User: The target is the crossover junction endodeoxyribonuclease RuvC from Betaproteobacteria.

Target sequence: MRILGIDPALRVSGFGVIEVQGQRLNYIASGTIETGGTEISVPQRLATLYAGIREVVDLYKPDAASMEQVFLNVNPRSTLLLGQARGAAIASLVSGGLPMVEFSALEVKKAIVGSGRASKSQVQEMVKRLLKLNKVAGTDASDALAVAICAAHHRELNERLQQFR

Starting minibinder: SNAKDGEIRRRRFKFGPFLVEMIAERVGEYWDIELYFRDADGNLLFTIKIHMPDSEYDRLASMN

Here is the predicted structure of the unmutated complex.
């Protein structure tokens, strides 16, 4: 089972692709989708992000997608812009028929390091260990991998619970 | 692959409605790839940057 994680933003979105086989997690790829142009409008950036996510989906053909839930931050304008980027990303994923699951920051931290109080750097280090990576390029790619791993852990738990039905 | 650390590969190809330029650099056991997606007029639409292990690069390169 192949899982795509997305960390959406207007200008630079992260993606991470993992393969799940039983309890094993295999790293496939990670990176970014960068909206082009120096002065394109927000609607055009959203359309570009939509297209970029479609290409990543076509390239890796995942079975499911995952994303972190938005929470309020100190800047209302940036929260609204993030919501727009999230909307474009979700629309792109779902228009391709991908089942998509969202997780809170707390759920992601617990799934990766076992504590909801973990720092971002602790999560990033554990992502490297779980995927056996020497290096992960950039924060956006690491955050996208983290939510993909979180989705993998929830899939494994659901399979175990169904075995006891 | 037999690529050396620091080796750079460049390709251009059509992919759906896009003109794509690929620039790939070997970094240790990984590839760092930049894909520039342009329209027919050459305007940059978006860029996808990918980090992947050499085994995944070889798999993708074999797919035509």
């Amino acid at each position: 089972m192949r899982i795509l994680g997305i960390d959406p933003a207007l200008r630079v979105s992260g993606f991470g692709v993992i393969e799940v086989q039983g309890q094993r997690l295999n790293y496939i790829a990670s990176g970014t989708i960068e909206t082009g142009g120096t002065e394109i409008s927000v609607p055009q950036r959203l359309a570009t992000l939509y297209a970029g996510i479609r290409e990543v989906v076509d390239l890796y053909k995942p079975d499911a997608a995952s994303m972190e839930q938005v929470f309020l931050n100190v800047n209302p304008r940036s929260t609204l812009l993030l919501g727009q980027a999230r909307g474009a990303a979700i629309a792109s994923l779902v228009s391709g028929g991908l089942p998509m699951v969202e997780f809170s920051a707390l759920e992601v931290k617990k799934a990766i390091v076992g504590s909801g109080r973990a720092s971002k750097s602790q999560v990033q280090e554990m992502v490297k260990r779980l995927l056996k990576l020497n290096k992960v390029a950039g924060t956006d790619a690491s955050d996208a991998l983290a939510v993909a791993i979180c989705a993998a852990h929830h899939r494994e738990l659901n399979e175990r619970l169904q075995q006891f039905r | 692959s037999n690529a050396k650390d620091g080796e750079i590969r460049r390709r251009r190809f059509k992919f759906g409605p896009f003109l794509v330029e690929m620039i790939a650099e070997r970094v240790g056991e990984y590839w760092d790839i930049e894909l520039y997606f342009r329209d027919a007029d050459g305007n940059l639409l978006f860029t996808i940057k990918i980090h992947m292990p050499d085994s995944e690069y070889d798999r993708l390169a074999s797919m035509n």

Expert: All structures and outcomes here are a model's predictions, unverified by measurement.

User: In binder strand 4, Ile48 touches target Phe15 and Val56, while His51 hydrogen-bonds to target Tyr27 and Ser30. Could Ile48Ser with His51Phe weaken the interaction?

Expert: Yes, it likely weakens it greatly. No reliable bound arrangement emerges. Serine may leave a hydrophobic patch uncovered, though either replacement could be responsible.

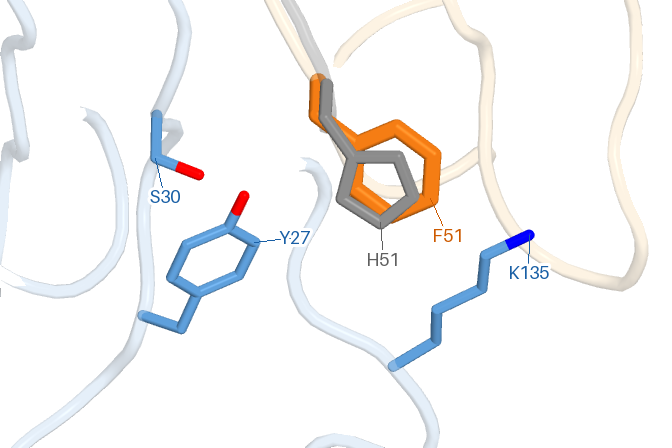
His51Phe laid onto the parent's pose near target Tyr27 and Ser30, with the old side chain gray, the new orange and target residues blue. Dashes in these pictures mark polar contacts in a single prediction; the description keeps to bonds found in a majority of the models.

User: Along that strand, Phe46 rests against target Thr48, Ala51, Gly52 and Glu55, and Pro53 against target Tyr27. What do Phe46Thr and Pro53Asp do to binding?

Expert: They should weaken it sharply. The model cannot place the binder with confidence, perhaps partly because threonine is too small to cover the target helix.

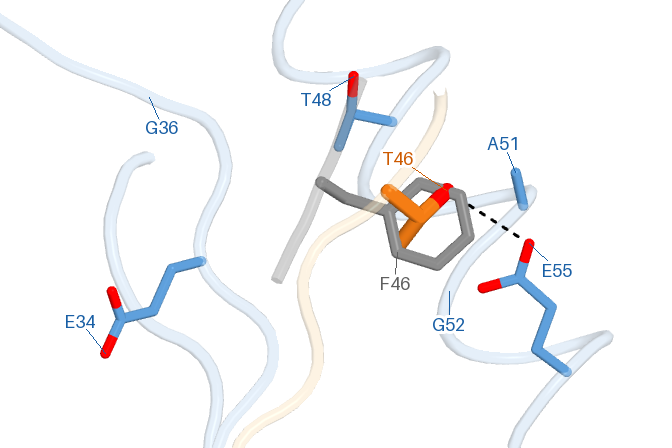
Phe46Thr beside target Ala51, Gly52 and Glu55.

User: Binder Phe18, in strand 2, touches target Glu55, and binder Thr47 pairs backbones with target Glu34. Do Phe18Arg and Thr47Asn strengthen the hold?

Expert: No, predicted binding gets weaker. Arg18 forms a salt bridge with Glu55 and Asn47 keeps the pairing. However, binder Leu45 loses its backbone bond to target Gly36, and binder Ile48 leaves target Val56, which may outweigh the gain.

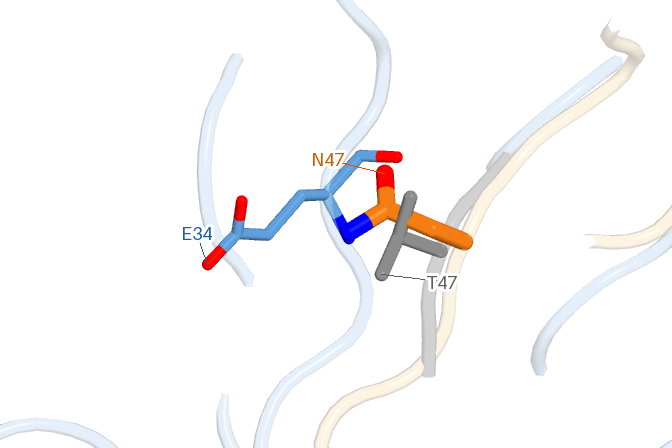
Thr47Asn beside target Glu34.

User: How does Phe18Arg change affinity alongside Ile48His, at the position facing target Phe15 and Val56?

Expert: The pair probably lowers it greatly. No dependable pose remains, and a polar ring plausibly suits that hydrophobic patch poorly.

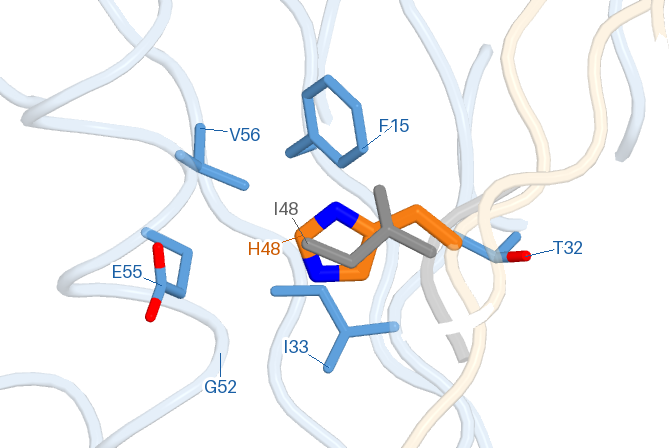
Ile48His near target Phe15 and Val56.

User: Binder loop residue Leu44 touches target Gly36, and binder Phe46 covers the target helix. Give a verdict on Leu44Asp with Phe46Tyr: tighter, looser or the same?

Expert: Much looser, in the model. The docking becomes uncertain. Burying either the new charge or the added hydroxyl could be costly.

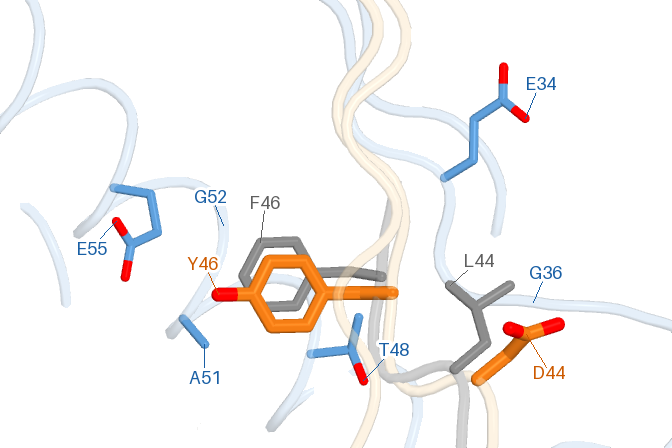
Phe46Tyr and Leu44Asp near target Gly36, Ala51 and Gly52.

User: Binder Phe37, in strand 3, leans on target Glu55. Can Phe37Gln, with Leu44Ala beside target Gly36, be regarded as beneficial?

Expert: No, the pair is predicted to be very detrimental. No convincing complex forms, possibly because both replacements remove nonpolar surface.

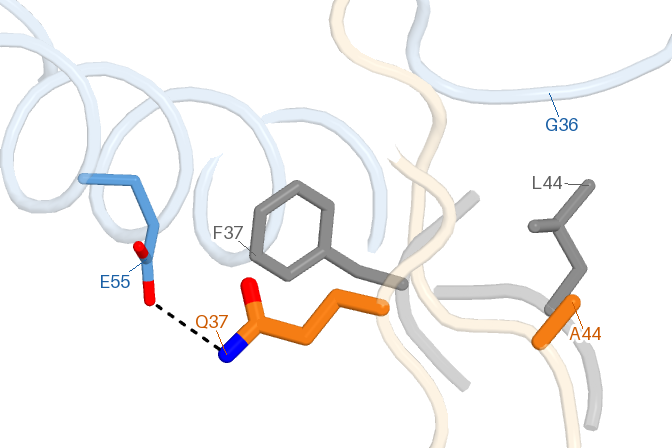
Phe37Gln and Leu44Ala near target Gly36 and Glu55.

User: Binder Ile48 and Ile50 both touch target Phe15. Could Ile48Tyr with Ile50Thr weaken the interaction?

Expert: Yes, it likely weakens it severely. The binder has no clear placement. Tyrosine may be too bulky here, while threonine offers less hydrophobic surface.

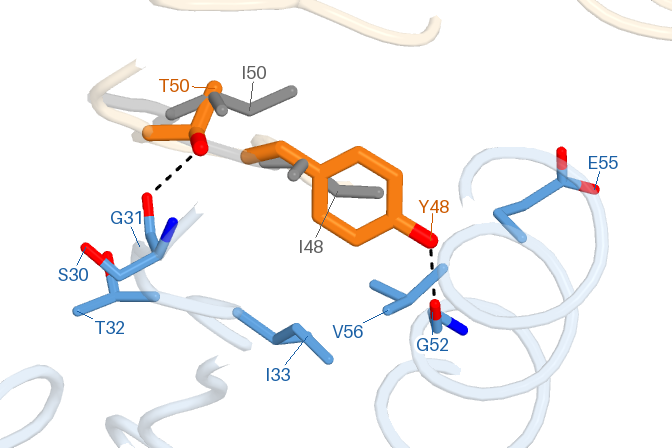
Ile48Tyr and Ile50Thr near target Gly31, Ile33 and Val56.

User: Binder Met52, in strand 4, touches target Ala29, while Leu60 in the binder's helix grazes target Tyr60. What do Met52Gln and Leu60Val do to binding?

Expert: They should strengthen it greatly, and this design becomes the parent. Gln52 keeps the Ala29 contact and hydrogen-bonds to Tyr60. Val60 meets target Leu59, and binder Arg59 settles against both Leu59 and Tyr60. Better seating of the helix may outweigh the packing lost at binder Phe15 and Ile50, though neither replacement can be credited alone.

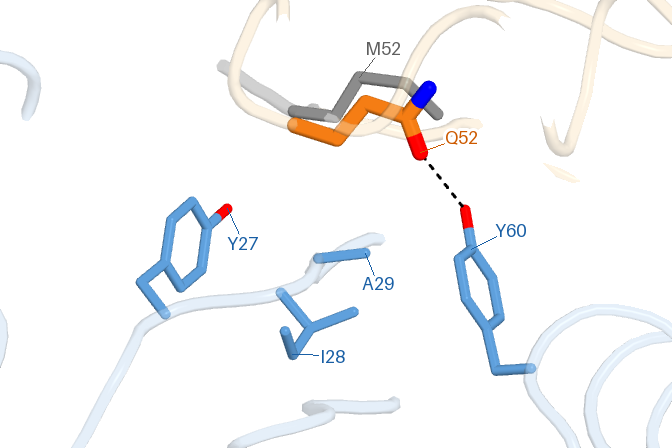
Met52Gln near target Ala29 and Tyr60.

User: Besides that packing, binder Arg59 lies near the like-charged target Arg2, and binder Met63 touches target Leu59. Do Arg59Gln and Met63Val strengthen the hold?

Expert: No, modelled binding gets weaker. Gln59 hydrogen-bonds to Arg2 but gives up target Leu59 and Tyr60, while Val63 still touches Leu59. The lost packing may matter more than the relieved repulsion.

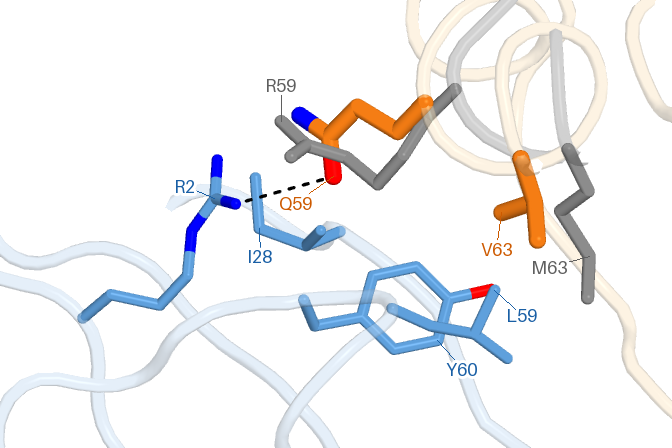
Arg59Gln and Met63Val near target Arg2, Leu59 and Tyr60.

User: Binder Asp32, in strand 3, forms a salt bridge with target Lys135. How does Asp32Gln, with Arg59Phe in the helix, change affinity?

Expert: It probably falls steeply. Phe59 retains contact with target Leu59 and Tyr60, but the salt bridge disappears and binder Val60 leaves Leu59. Either loss could contribute.

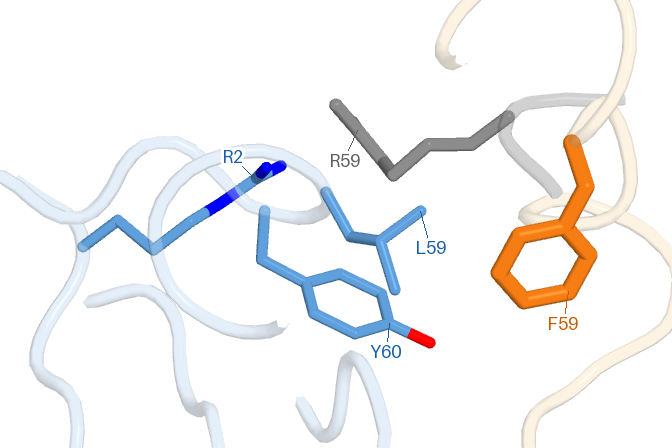
Arg59Phe near target Arg2, Leu59 and Tyr60.

User: Binder Tyr30, also in strand 3, touches target Tyr27 and Leu133. Is Tyr30Ile, with Phe46Tyr against the target helix, tighter, looser or the same?

Expert: Much looser, by prediction. Tyr46 still covers the helix, but Ile30 makes no lasting contact, and binder His51 stops packing against Tyr27. Losing the ring at position 30 may hurt, although Phe46Tyr also remains suspect.

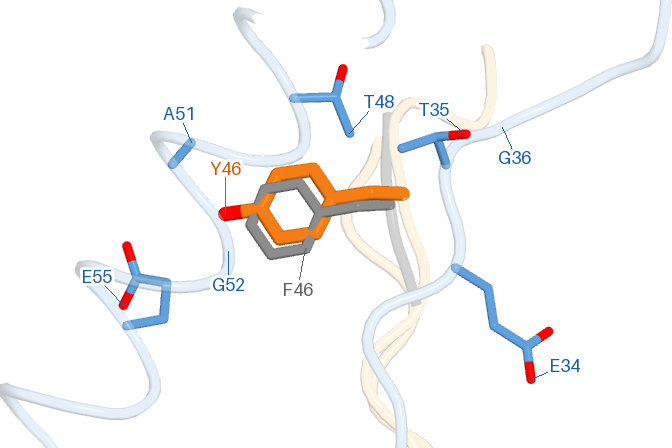
Phe46Tyr beside target Thr48, Ala51, Gly52 and Glu55.

User: Binder Ile50 now only brushes the target around Phe15 and Tyr60. Is Ile50Thr beneficial together with Tyr30Arg, beside target Tyr27 and Leu133?

Expert: No, the pair should be highly detrimental. Thr50 hydrogen-bonds to Tyr60, and binder Glu56 gains a salt bridge with target Arg2, but Arg30 keeps only Tyr27. The polar gains apparently cannot replace nonpolar coverage.

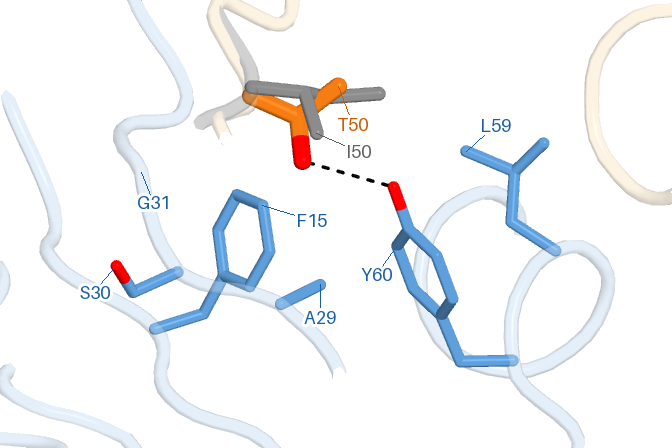
Ile50Thr near target Phe15, Ala29 and Tyr60.

User: Binder Lys49 pairs backbones with target Thr32 and forms a salt bridge with target Glu34. Could Lys49Met, with Arg59Met facing target Leu59 and Tyr60, weaken the interaction?

Expert: Yes, likely by a wide margin. Met49 preserves the pairing but loses Glu34, and Met59 holds only Tyr60. Methionine is long but uncharged, which may explain part of the loss.

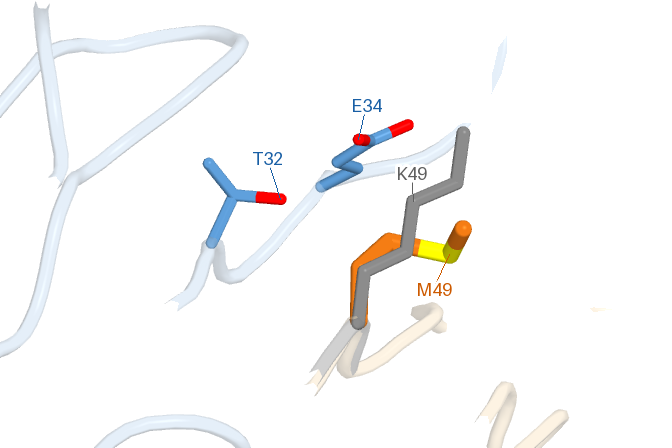
Lys49Met beside target Thr32 and Glu34.

User: In binder strand 2, Phe18 touches target Glu55, while Met22 has no consistent target contact. What do Phe18Tyr and Met22Phe do to binding?

Expert: Nothing notable; predicted binding holds steady, and the parent stays. Tyr18 only skims target Ala51 and Glu55, and Phe22 gains no stable contact.

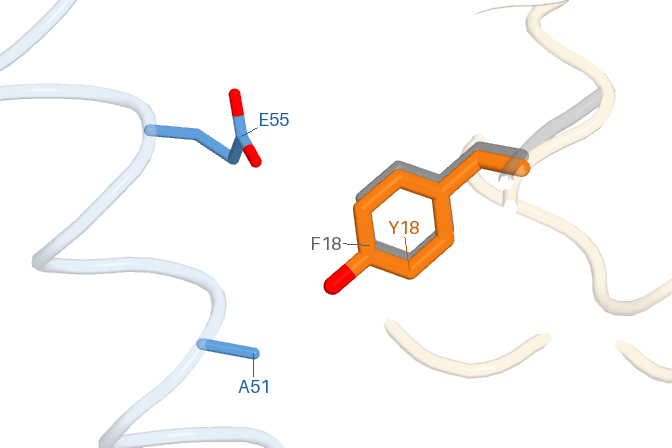
Phe18Tyr near target Ala51 and Glu55.

User: Binder Tyr30 still touches target Tyr27 and Leu133, and binder Phe46 the target helix. Do Tyr30Lys and Phe46Ser strengthen the hold?

Expert: No, expected binding gets far weaker. The model finds no trustworthy pose, plausibly because two aromatic contacts vanish together.

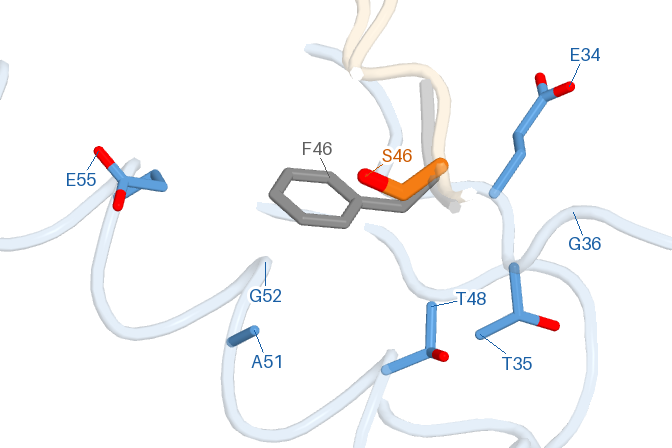
Phe46Ser laid onto the parent's pose near target Ala51, Gly52 and Glu55.

User: The binder's own Phe15, in strand 1, hardly reaches target Glu55, which binder Phe18 touches. How do Phe15His and Phe18Tyr change affinity?

Expert: They probably raise it, and this design becomes the parent. His15 hydrogen-bonds to Glu55, while Tyr18 makes only glancing contact. Since the earlier design with Phe18Tyr changes little, histidine's bond to the acidic residue is the likelier cause.

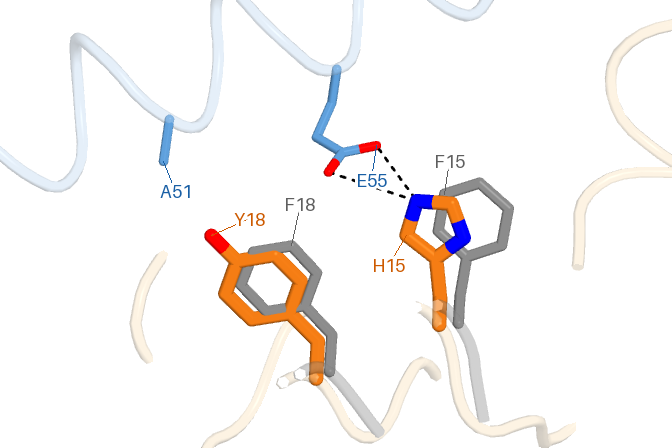
Phe18Tyr and Phe15His near target Ala51 and Glu55.

User: With binder His15 bonded to target Glu55, and binder Ile48 against target Phe15 and Val56, what is the verdict on His15Phe plus Ile48Met?

Expert: Looser, in the prediction. Met48 keeps both hydrophobic partners, but the hydrogen bond to Glu55 goes, as does binder Leu45's backbone bond to target Gly36. This fits a useful role for His15, though methionine may share the blame.

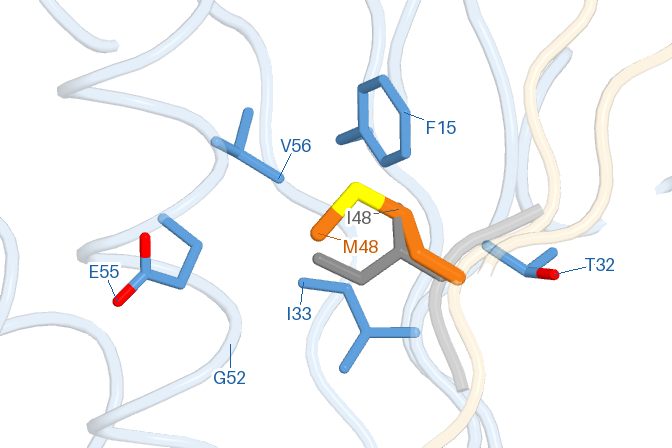
Ile48Met near target Phe15 and Val56.

User: Binder Arg26 has no regular target contact, while binder Gln52 touches target Ala29 and bonds to target Tyr60. Can Arg26Lys with Gln52Val be regarded as beneficial?

Expert: No, the pair is likely inconsequential, so the parent stays. Val52 keeps Ala29 without the hydrogen bond, and binder Val60 slips off target Leu59, suggesting that neither lost contact is essential.

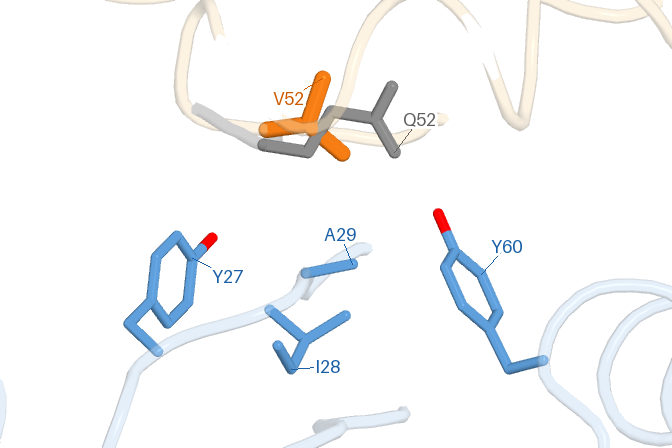
Gln52Val near target Ala29 and Tyr60.

User: Which design is best overall, and what does this target want from a binder?

Expert: The best carries Phe15His, Phe18Tyr, Met52Gln and Leu60Val, and is predicted to bind far better than the start, with a confidently modelled interface.

Final sequence: SNAKDGEIRRRRFKHGPYLVEMIAERVGEYWDIELYFRDADGNLLFTIKIHQPDSEYDRVASMN

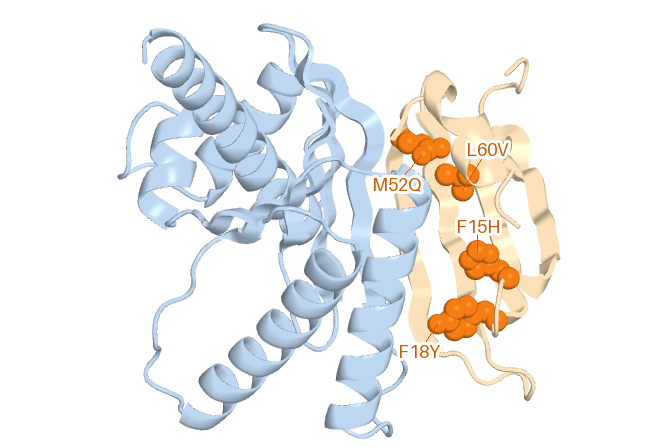
The final complex, with the target pale blue, the binder pale orange and side chains that differ from the start as orange spheres.

The predictions favor a binder strand whose Leu45, Thr47, Lys49 and His51 pair backbones with target Gly36, Glu34, Thr32 and Ser30. Along it, they favor phenylalanine at 46 against the target helix, aliphatic side chains at 48 and 50 near target Phe15, and a positive charge at 49 for target Glu34.

Around that strand, they prefer an aromatic ring at binder position 30, an acid at 32, nonpolar residues at 37 and 44, and a hydrogen-bond donor at 15 for target Glu55. Binder Arg59 and Val60 supply the helix packing, while positions 18 and 52 tolerate some variation.

Because the replacements come in pairs, these individual preferences are inferences. The predictions argue most strongly against small or more polar residues at binder positions 46 and 48, and against giving up packing merely to gain a polar contact.